User: A glutamate on my target, an ABM domain-containing protein from Paracoccaceae, meets both charged and greasy side chains of a helical minibinder.

The target is: MTITQKAKTLAAATALALTGAAATAGSTEIDLTYVWTAKPGMEQQLIATYDQVGGVLEANEPGLLVYEIAVSETGHQLVIREVFEDGQALGYHLSETAAKFFPQISQIATPGPFIFRGDVPEELKQAAYAMDMGAIFTGDWDGFSR

The starting binder is: DEERRRLLNYLAVFLGYMQIGMAAQALDLSDPEDRARFRRESEAVIEANRPELSPEGIEKLRAYVRELLA

Co-folded model of the target and the binder:
């Protein structure tokens, strides 16, 4: 992450505190939830690979704000949640980490769906169009919280 | 603008890694003929994406090629 991206992130966070909901973290954050379905017999190998991925993400991607991973109750799927501070952080993730691991993981698992919440830059959507990964891009989510 | 150019570079690096990585998986890099083909195909990938690639992006892809051939 560049000094300029860090400054923009800090300014956005400050503006969020000063301007309220209109400049909230939701306006720049990208919340991605996705699934890898292990090929038969590859479940443990998939889990082991994501242990390595998680270490690389934690060490190298300060713009990745949240990384959560769970194995499905059947054991056949990994479900991953990644929250990026903005589109630049997503782009960095694609170029530095995802690209290096995706071909390896595809040999032992099937990707999809990849559900993107937030304003994903159009340029980066081209990565999903180039891959057959079941990408779903959403805008604002409606609902409530208690 | 600068943000758009940076995003285009990230995309080009991503696509380059994917294409180079898949080419390596499709070839037998212990075979000298396949190694030569891999070098040519990898440079073609880099050249096809050059308008969007920063100098750092180009070096990342070339370093990846060297790593795969090591």
């Amino acid at each position: 992450m560049t000094i300029t991206q860090k400054a923009k992130t800090l300014a956005a966070a400050t503006a969020l505190a000063l301007t309220g909901a209109a400049a909230t973290a939701g306006s720049t954050e990208i919340d991605l939830t996705y699934v890898w379905t292990a090929k038969p017999g590859m479940e443990q190998q998939l889990i082991a690979t994501y242990d390595q991925v998680g270490g690389v993400l934690e060490a190298n991607e300060p713009g990745l704000l949240v990384y959560e991973i769970a194995v499905s109750e059947t054991g056949h799927q990994l479900v991953i949640r990644e929250v990026f501070e903005d589109g630049q952080a997503l782009g960095y993730h694609l170029s530095e980490t995802a690209a290096k691991f995706f071909p390896q993981i595809s040999q032992i698992a099937t990707p999809g769906p990849f559900i993107f919440r937030g304003d994903v830059p159009e340029e980066l959507k081209q990565a999903a169009y180039a891959m057959d990964m079941g990408a779903i891009f959403t805008g604002d989510w409606d609902g409530f919280s208690r | 603008d600068e943000e758009r150019r940076r995003l285009l570079n990230y995309l080009a690096v991503f696509l380059g890694y994917m294409q180079i990585g898949m080419a390596a998986q499709a070839l037998d890099l212990s075979d000298p003929e396949d190694r030569a083909r891999f070098r040519r195909e990898s440079e073609a990938v880099i050249e096809a994406n050059r308008p969007e690639l920063s100098p750092e992006g180009i070096e990342k892809l070339r370093a990846y090629v060297r790593e795969l051939l090591a």

How do they fit together?

Expert: All structures and binding outcomes here come from computation, not experiment. That glutamate is Glu123. The binder's first helix runs from there across target Ala127 and Ala99 to Pro103, while its third helix reaches Glu96. Residues numbered above 70 belong to the target, and the rest to the binder. Each mutant is built on the best design so far and compared with it.

User: In the first helix, Leu8 touches target Glu123 and Gln25 touches Pro103. Would Leu8Tyr with Gln25Arg be an upgrade for binding?

Expert: No, a large predicted downgrade. The mutant has no reliable placement on the target. Both side chains grow, so crowding is possible, but neither can be singled out.

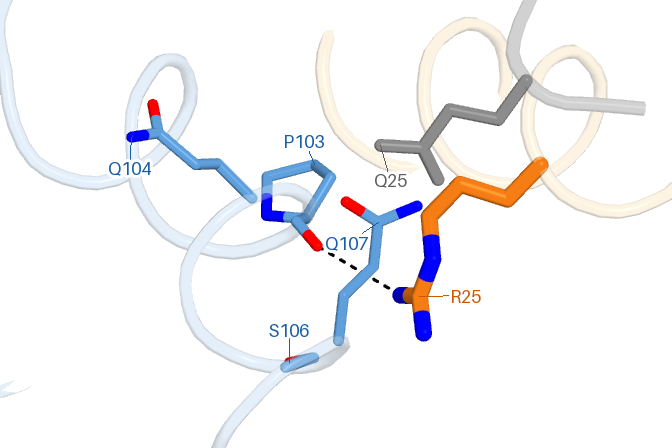
Gln25Arg near Pro103 and Gln107, with the old side chain gray, the new one orange and target residues blue. Here and below, any dashes link polar atoms that lie close in one sampled model; the text follows the consensus of the predictions, so the two can differ.

User: Tyr10, in the same helix, lies against target Gly91, Tyr92 and Ser95. Predict the consequence of Tyr10Met plus Gln25Trp, beside Pro103, for target engagement.

Expert: Probably much weaker engagement, with no trustworthy docking arrangement. Losing one aromatic ring or adding the other could be responsible.

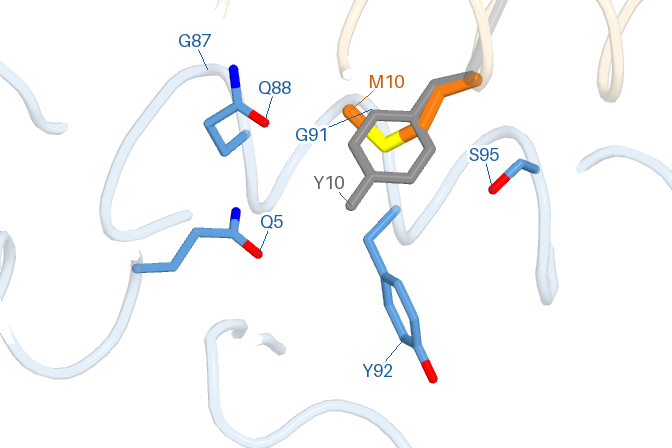
Tyr10Met laid onto the earlier design's pose, near target Gly91, Tyr92 and Ser95.

User: Arg4, early in that helix, forms a salt bridge with target Glu123. Any binding penalty from Arg4Lys together with Gln25Arg at the Pro103 contact?

Expert: Yes, a predicted penalty, and the binding geometry is uncertain. Lysine keeps the positive charge, so suspicion falls on Gln25Arg, though it isn't tested alone.

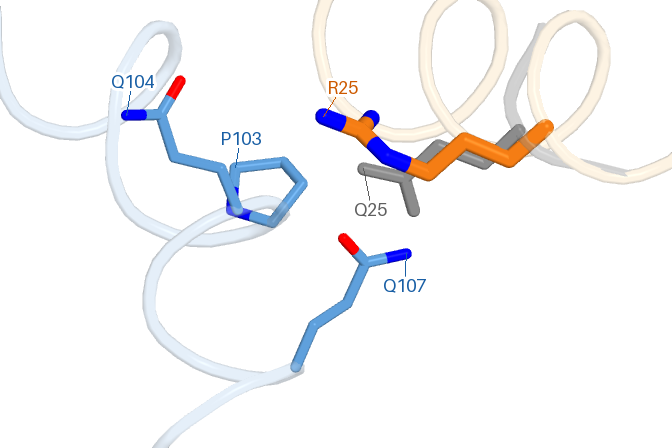
Gln25Arg beside target Pro103, Gln104 and Gln107.

User: Leu11 rests against target Gln126 and Ala127. Suppose someone swapped in Leu11Met. Would that be an upgrade?

Expert: No, the prediction is more of a wash. Methionine touches Glu123 and Ala127, and binder Leu15 also reaches Ala127. Exchanging similarly sized hydrophobic side chains seems just to rearrange the packing.

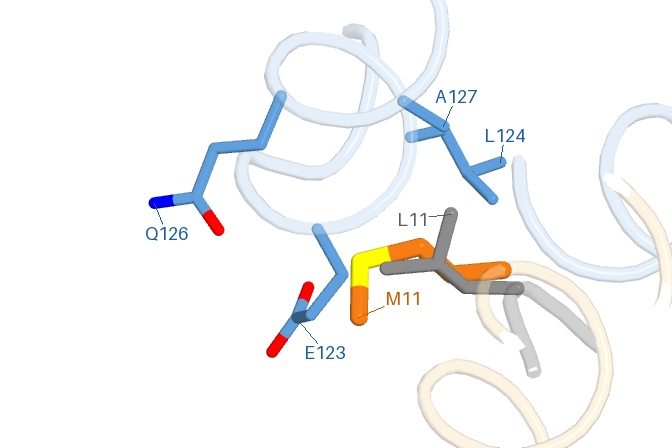
Leu11Met among target Glu123, Gln126 and Ala127.

User: Tyr17, midway along the first helix, contacts target Ala99 and Lys100. What should Tyr17Arg do to engagement?

Expert: Probably much stronger engagement, and this becomes the best design so far. Arginine keeps those contacts, forms a salt bridge with Glu96 and hydrogen-bonds to the Ser95 backbone. Binder Tyr64 also meets Lys100. The new polar bonds likely outweigh the repulsion from that nearby lysine.

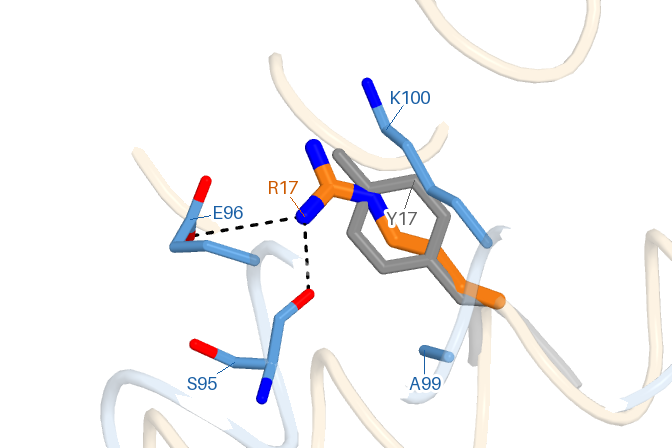
Arg17, from Tyr17Arg, with target Ser95, Glu96, Ala99 and Lys100.

User: With Arg17 in place, Arg4 still pairs with target Glu123. Any penalty from Arg4Ala?

Expert: Yes, a large predicted penalty, and the complex is no longer placed dependably. Alanine removes both the charge and most of the side chain, so this mutant can't say which matters.

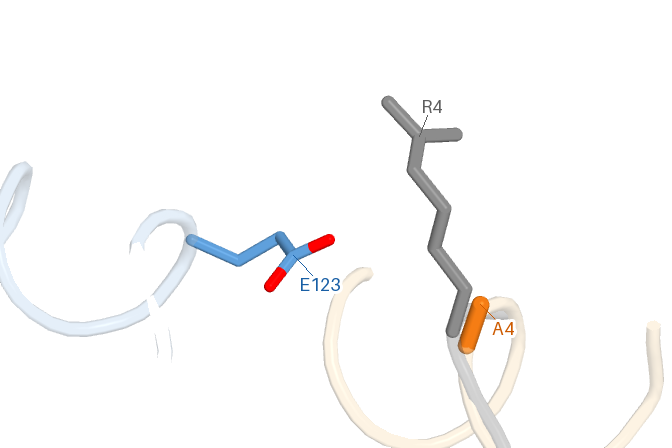
Arg4Ala laid onto the earlier design's pose, beside target Glu123.

User: Nearby, Arg6 leans on target Gln88. Would Arg6Asn be an upgrade?

Expert: No, predicted binding is about level, so Arg6 stays. Asparagine hydrogen-bonds to Gln88, apparently an even trade for the longer side chain's contact.

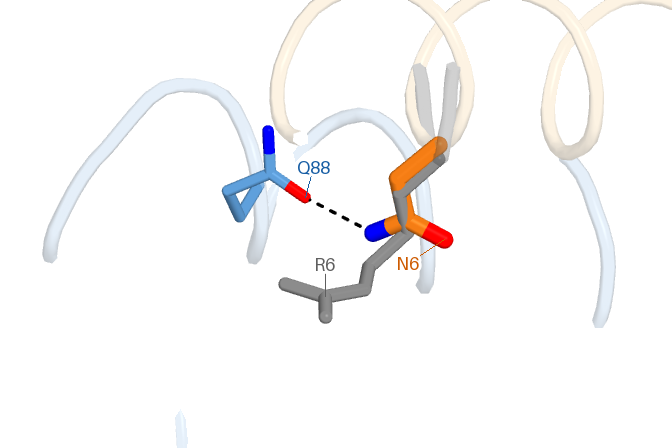
Arg6Asn next to target Gln88.

User: Back at the salt bridge between Arg4 and target Glu123, predict the consequence of Arg4Val.

Expert: Probably no change in engagement, and Arg4 is kept. Valine only grazes Glu123. Binder Leu11 shifts toward Glu123 and Leu124, and Arg6 hydrogen-bonds to Gln88, while Leu7 loses Glu123 and Phe14 loses Ala127. So the salt bridge looks dispensable, and the contacts don't explain why valine is tolerated when alanine isn't.

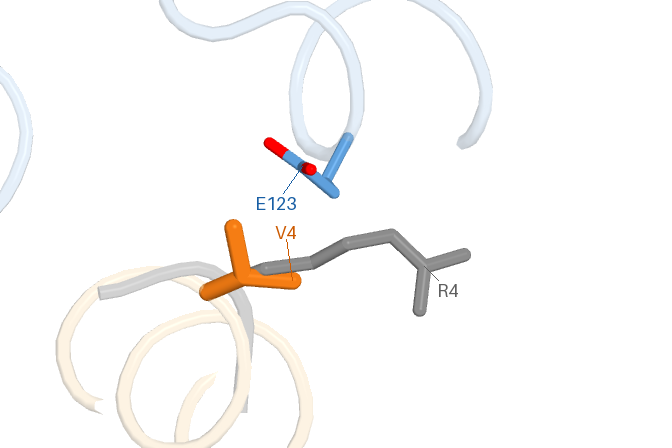
Arg4Val near target Glu123, with the old binder laid onto the new pose.

User: Phe14 sits mid-interface among target Leu94, Ala99, Ala127 and Met131. Any penalty from Phe14Val?

Expert: Yes, a predicted penalty. Valine reaches the same residues plus Ser95, but likely fills this hydrophobic patch less fully than a ring. Contacts with Gln88 also shift from binder Glu3 and Leu7 to Tyr10.

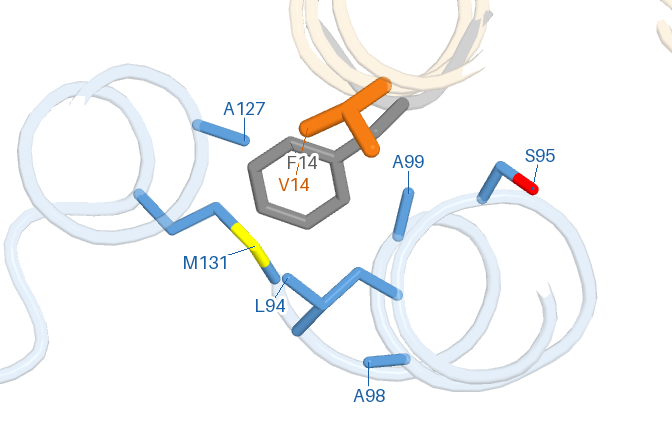
Phe14Val amid target Leu94, Ala99, Ala127 and Met131.

User: Arg6 touches target Gln88, and Glu67, in the third helix, just brushes Lys100. Would Arg6Tyr with Glu67Asp be an upgrade?

Expert: No, a large predicted downgrade, with no credible bound arrangement. A rigid ring may suit Gln88 poorly, or the shorter aspartate may destabilize its helix; the effects can't be separated.

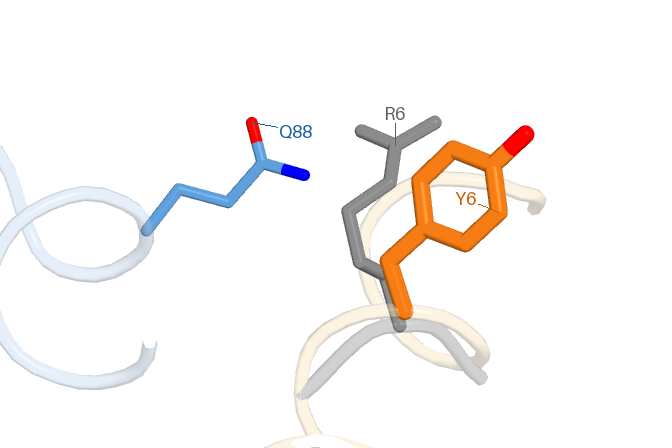
Arg6Tyr beside target Gln88.

User: Leu7 nestles among target Gln88, Pro121, Glu123 and Leu124, and Gln25 lies by Pro103. Predict engagement after Leu7Val and Gln25Phe.

Expert: Probably far weaker, and the binder's placement is unresolved. Valine may underfill the first site, or phenylalanine crowd the second. Every mutant so far with a larger residue 25 has fared worse, though always alongside another substitution.

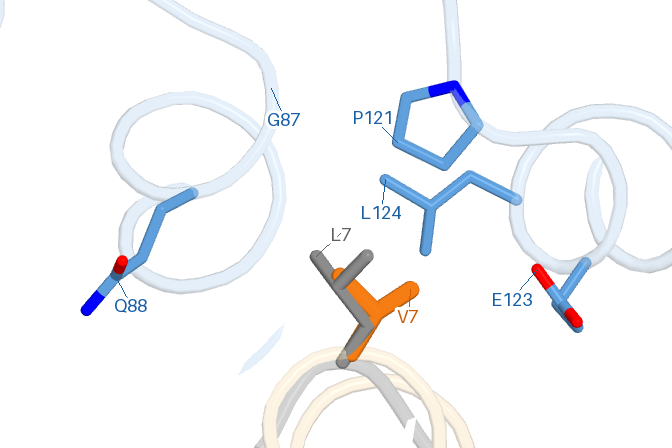
Leu7Val among target Gln88, Pro121, Glu123 and Leu124.

User: Glu3, at the start of the first helix, makes a hydrogen bond involving backbone with target Gln88. Any penalty from Glu3Tyr?

Expert: Yes, predicted binding suffers. Tyrosine lies against Gln88 without that bond, and the ring's contact seems a poor replacement.

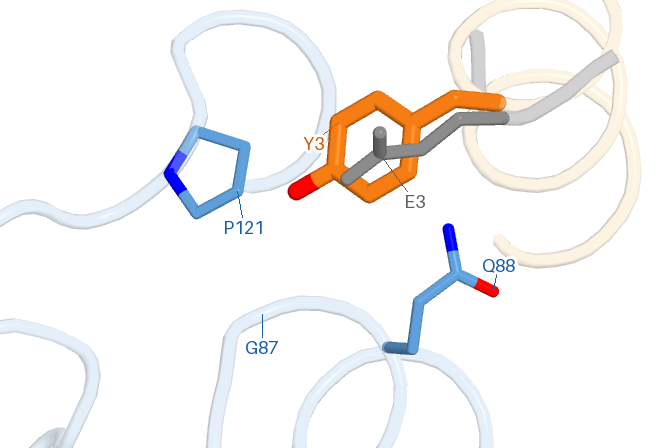
Glu3Tyr near target Gly87, Gln88 and Pro121.

User: Suppose someone swapped in Leu7Val, by target Pro121 and Leu124, with Glu67Tyr, at the faint Lys100 contact. An upgrade?

Expert: No, a steep predicted downgrade, without a convincing pose. Both Leu7Val mutants fare badly, which suggests that valine is too short or too poor a helix former here, but neither isolates it.

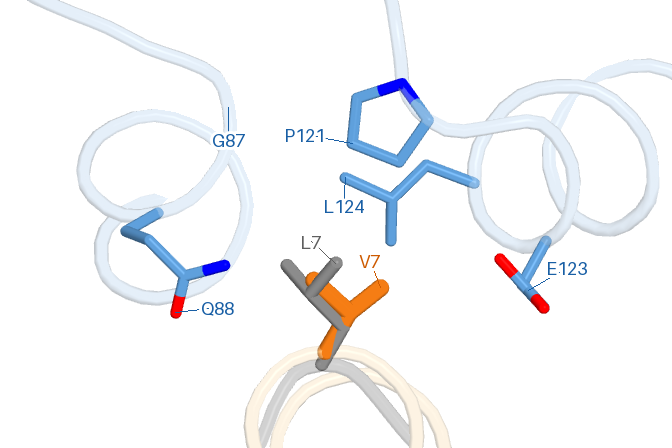
Leu7Val facing target Gln88, Pro121 and Leu124.

User: Given how lightly Glu67 meets target Lys100, what does Glu67Arg alone do to engagement?

Expert: Probably weakens it. Arginine finds no lasting contact with the target. Reversing the charge may replace a loose attraction to Lys100 with repulsion.

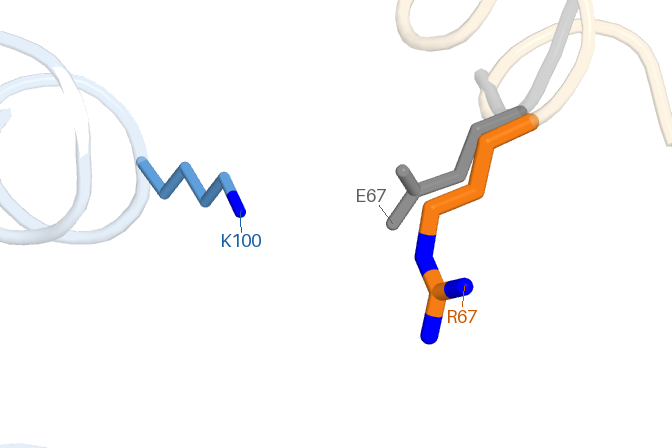
Glu67Arg and target Lys100.

User: Any penalty from Glu3Ile, at the hydrogen bond to target Gln88?

Expert: Yes, a predicted penalty. Isoleucine hardly reaches Gln88, though binder Tyr10 now touches it. Like tyrosine, it loses the bond and removes a negative charge that may stabilize the start of the helix.

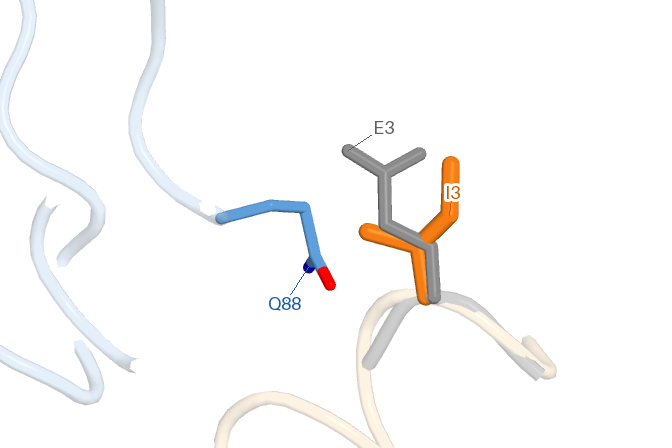
Glu3Ile beside target Gln88.

User: Gln25 touches target Pro103, while Glu33, in the second helix, has no consistent target contact. Would Gln25Asn with Glu33Ala be an upgrade?

Expert: Yes, a predicted upgrade, and both substitutions join the best design so far. Asn25 hydrogen-bonds to the Pro103 backbone and touches Pro103 and Gln107, while Ala33 stays off the interface. Binder Leu11 moves from Gln126 toward Glu123 and Leu124, and Phe14 trades Ala127 for Ser95. The shorter amide plausibly fits better, but Glu33Ala may contribute.

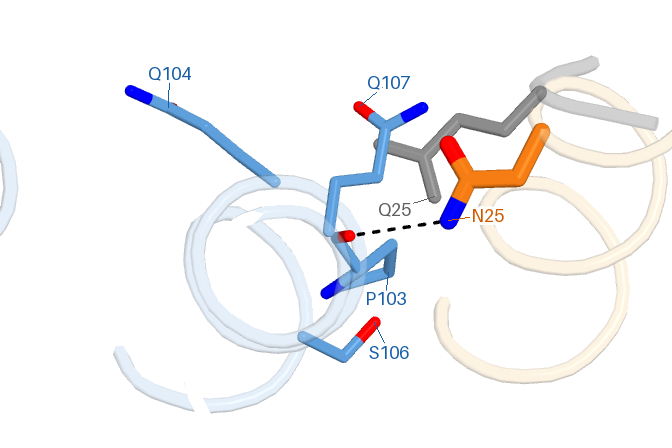
Gln25Asn with target Pro103, Ser106 and Gln107.

User: Leu11 now contacts target Glu123, Leu124 and Ala127. Predict the consequence of Leu11Ala.

Expert: Probably stronger engagement, so Ala11 is carried forward. Alanine touches only Glu123, but its neighbors adjust: Leu7 regains Glu123, Leu15 reaches Ala130, and Phe14 regains Ala127 while losing Met131. A small side chain may let the helix settle better than leucine or methionine does.

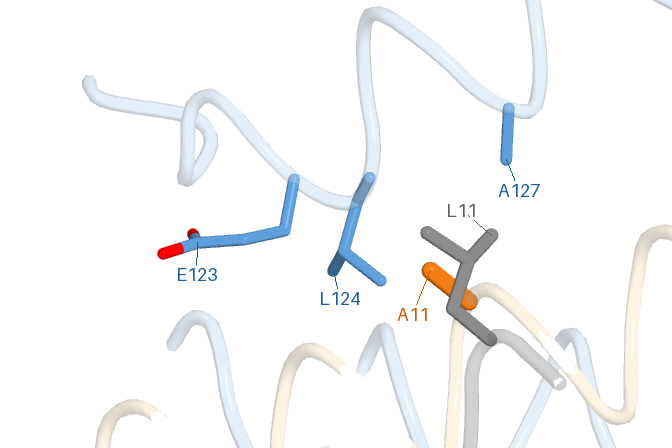
Leu11Ala opposite target Glu123, Leu124 and Ala127.

User: Any penalty from Leu7Phe, where leucine meets target Gln88, Pro121, Glu123 and Leu124?

Expert: None predicted, and no bonus either, so Leu7 stays. Phenylalanine keeps those contacts and adds Gly87, but Glu3 loses its bond to Gln88 and Tyr10 leaves Ser95. The site seems to accept extra bulk without rewarding it.

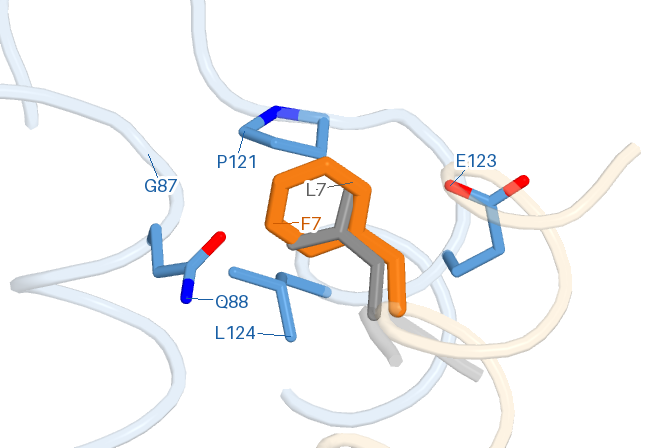
Leu7Phe among target Gly87, Gln88, Pro121 and Leu124.

User: Tyr10 now covers target Gln88, Gly91, Tyr92 and Ser95, and Phe38, in the second helix, makes no regular target contact. Would Tyr10Met with Phe38Leu be an upgrade?

Expert: No, a predicted wash, and neither is kept. Methionine retains all but Ser95, Leu38 stays off the interface, and Glu3 loses its hydrogen bond. The ring seems optional here, which casts suspicion on Gln25Trp in the earlier pairing, although the surrounding design has changed.

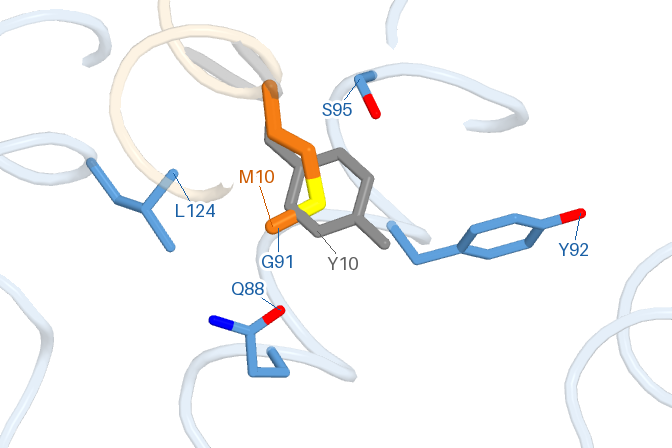
Tyr10Met against target Gln88, Gly91 and Tyr92.

User: Which design comes out best overall?

Expert: The one carrying Leu11Ala, Tyr17Arg, Gln25Asn and Glu33Ala. Its predicted binding is far better than the starting design's, and its interface is modelled with confidence.

Its sequence is: DEERRRLLNYAAVFLGRMQIGMAANALDLSDPADRARFRRESEAVIEANRPELSPEGIEKLRAYVRELLA

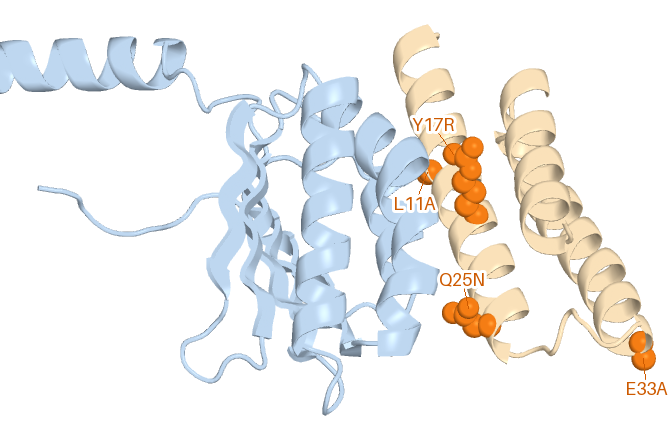
The final complex, with the target pale blue, the binder pale orange and side chains that differ from the start as orange spheres.

User: What does this target want from a binder?

Expert: The predictions favor one long helix with a hydrophobic middle and well-placed polar groups. They favor leucine or phenylalanine at binder position 7, by target Pro121 and Leu124, and a large ring at 14, by Leu94 and Ala99. Tyrosine or methionine serves at 10, while small alanine does best at 11. Arginine at 17, reaching Glu96 and the Ser95 backbone, brings the largest predicted gain. Asparagine at 25 appears to suit the Pro103 backbone, and glutamate is preferred at 3 and 67.

They disfavor valine at 14, tyrosine or isoleucine at 3, arginine at 67, and alanine at 4, where arginine or valine serves. Valine at 7 and bulky residues at 25 also look worth avoiding, though that evidence comes only from paired substitutions.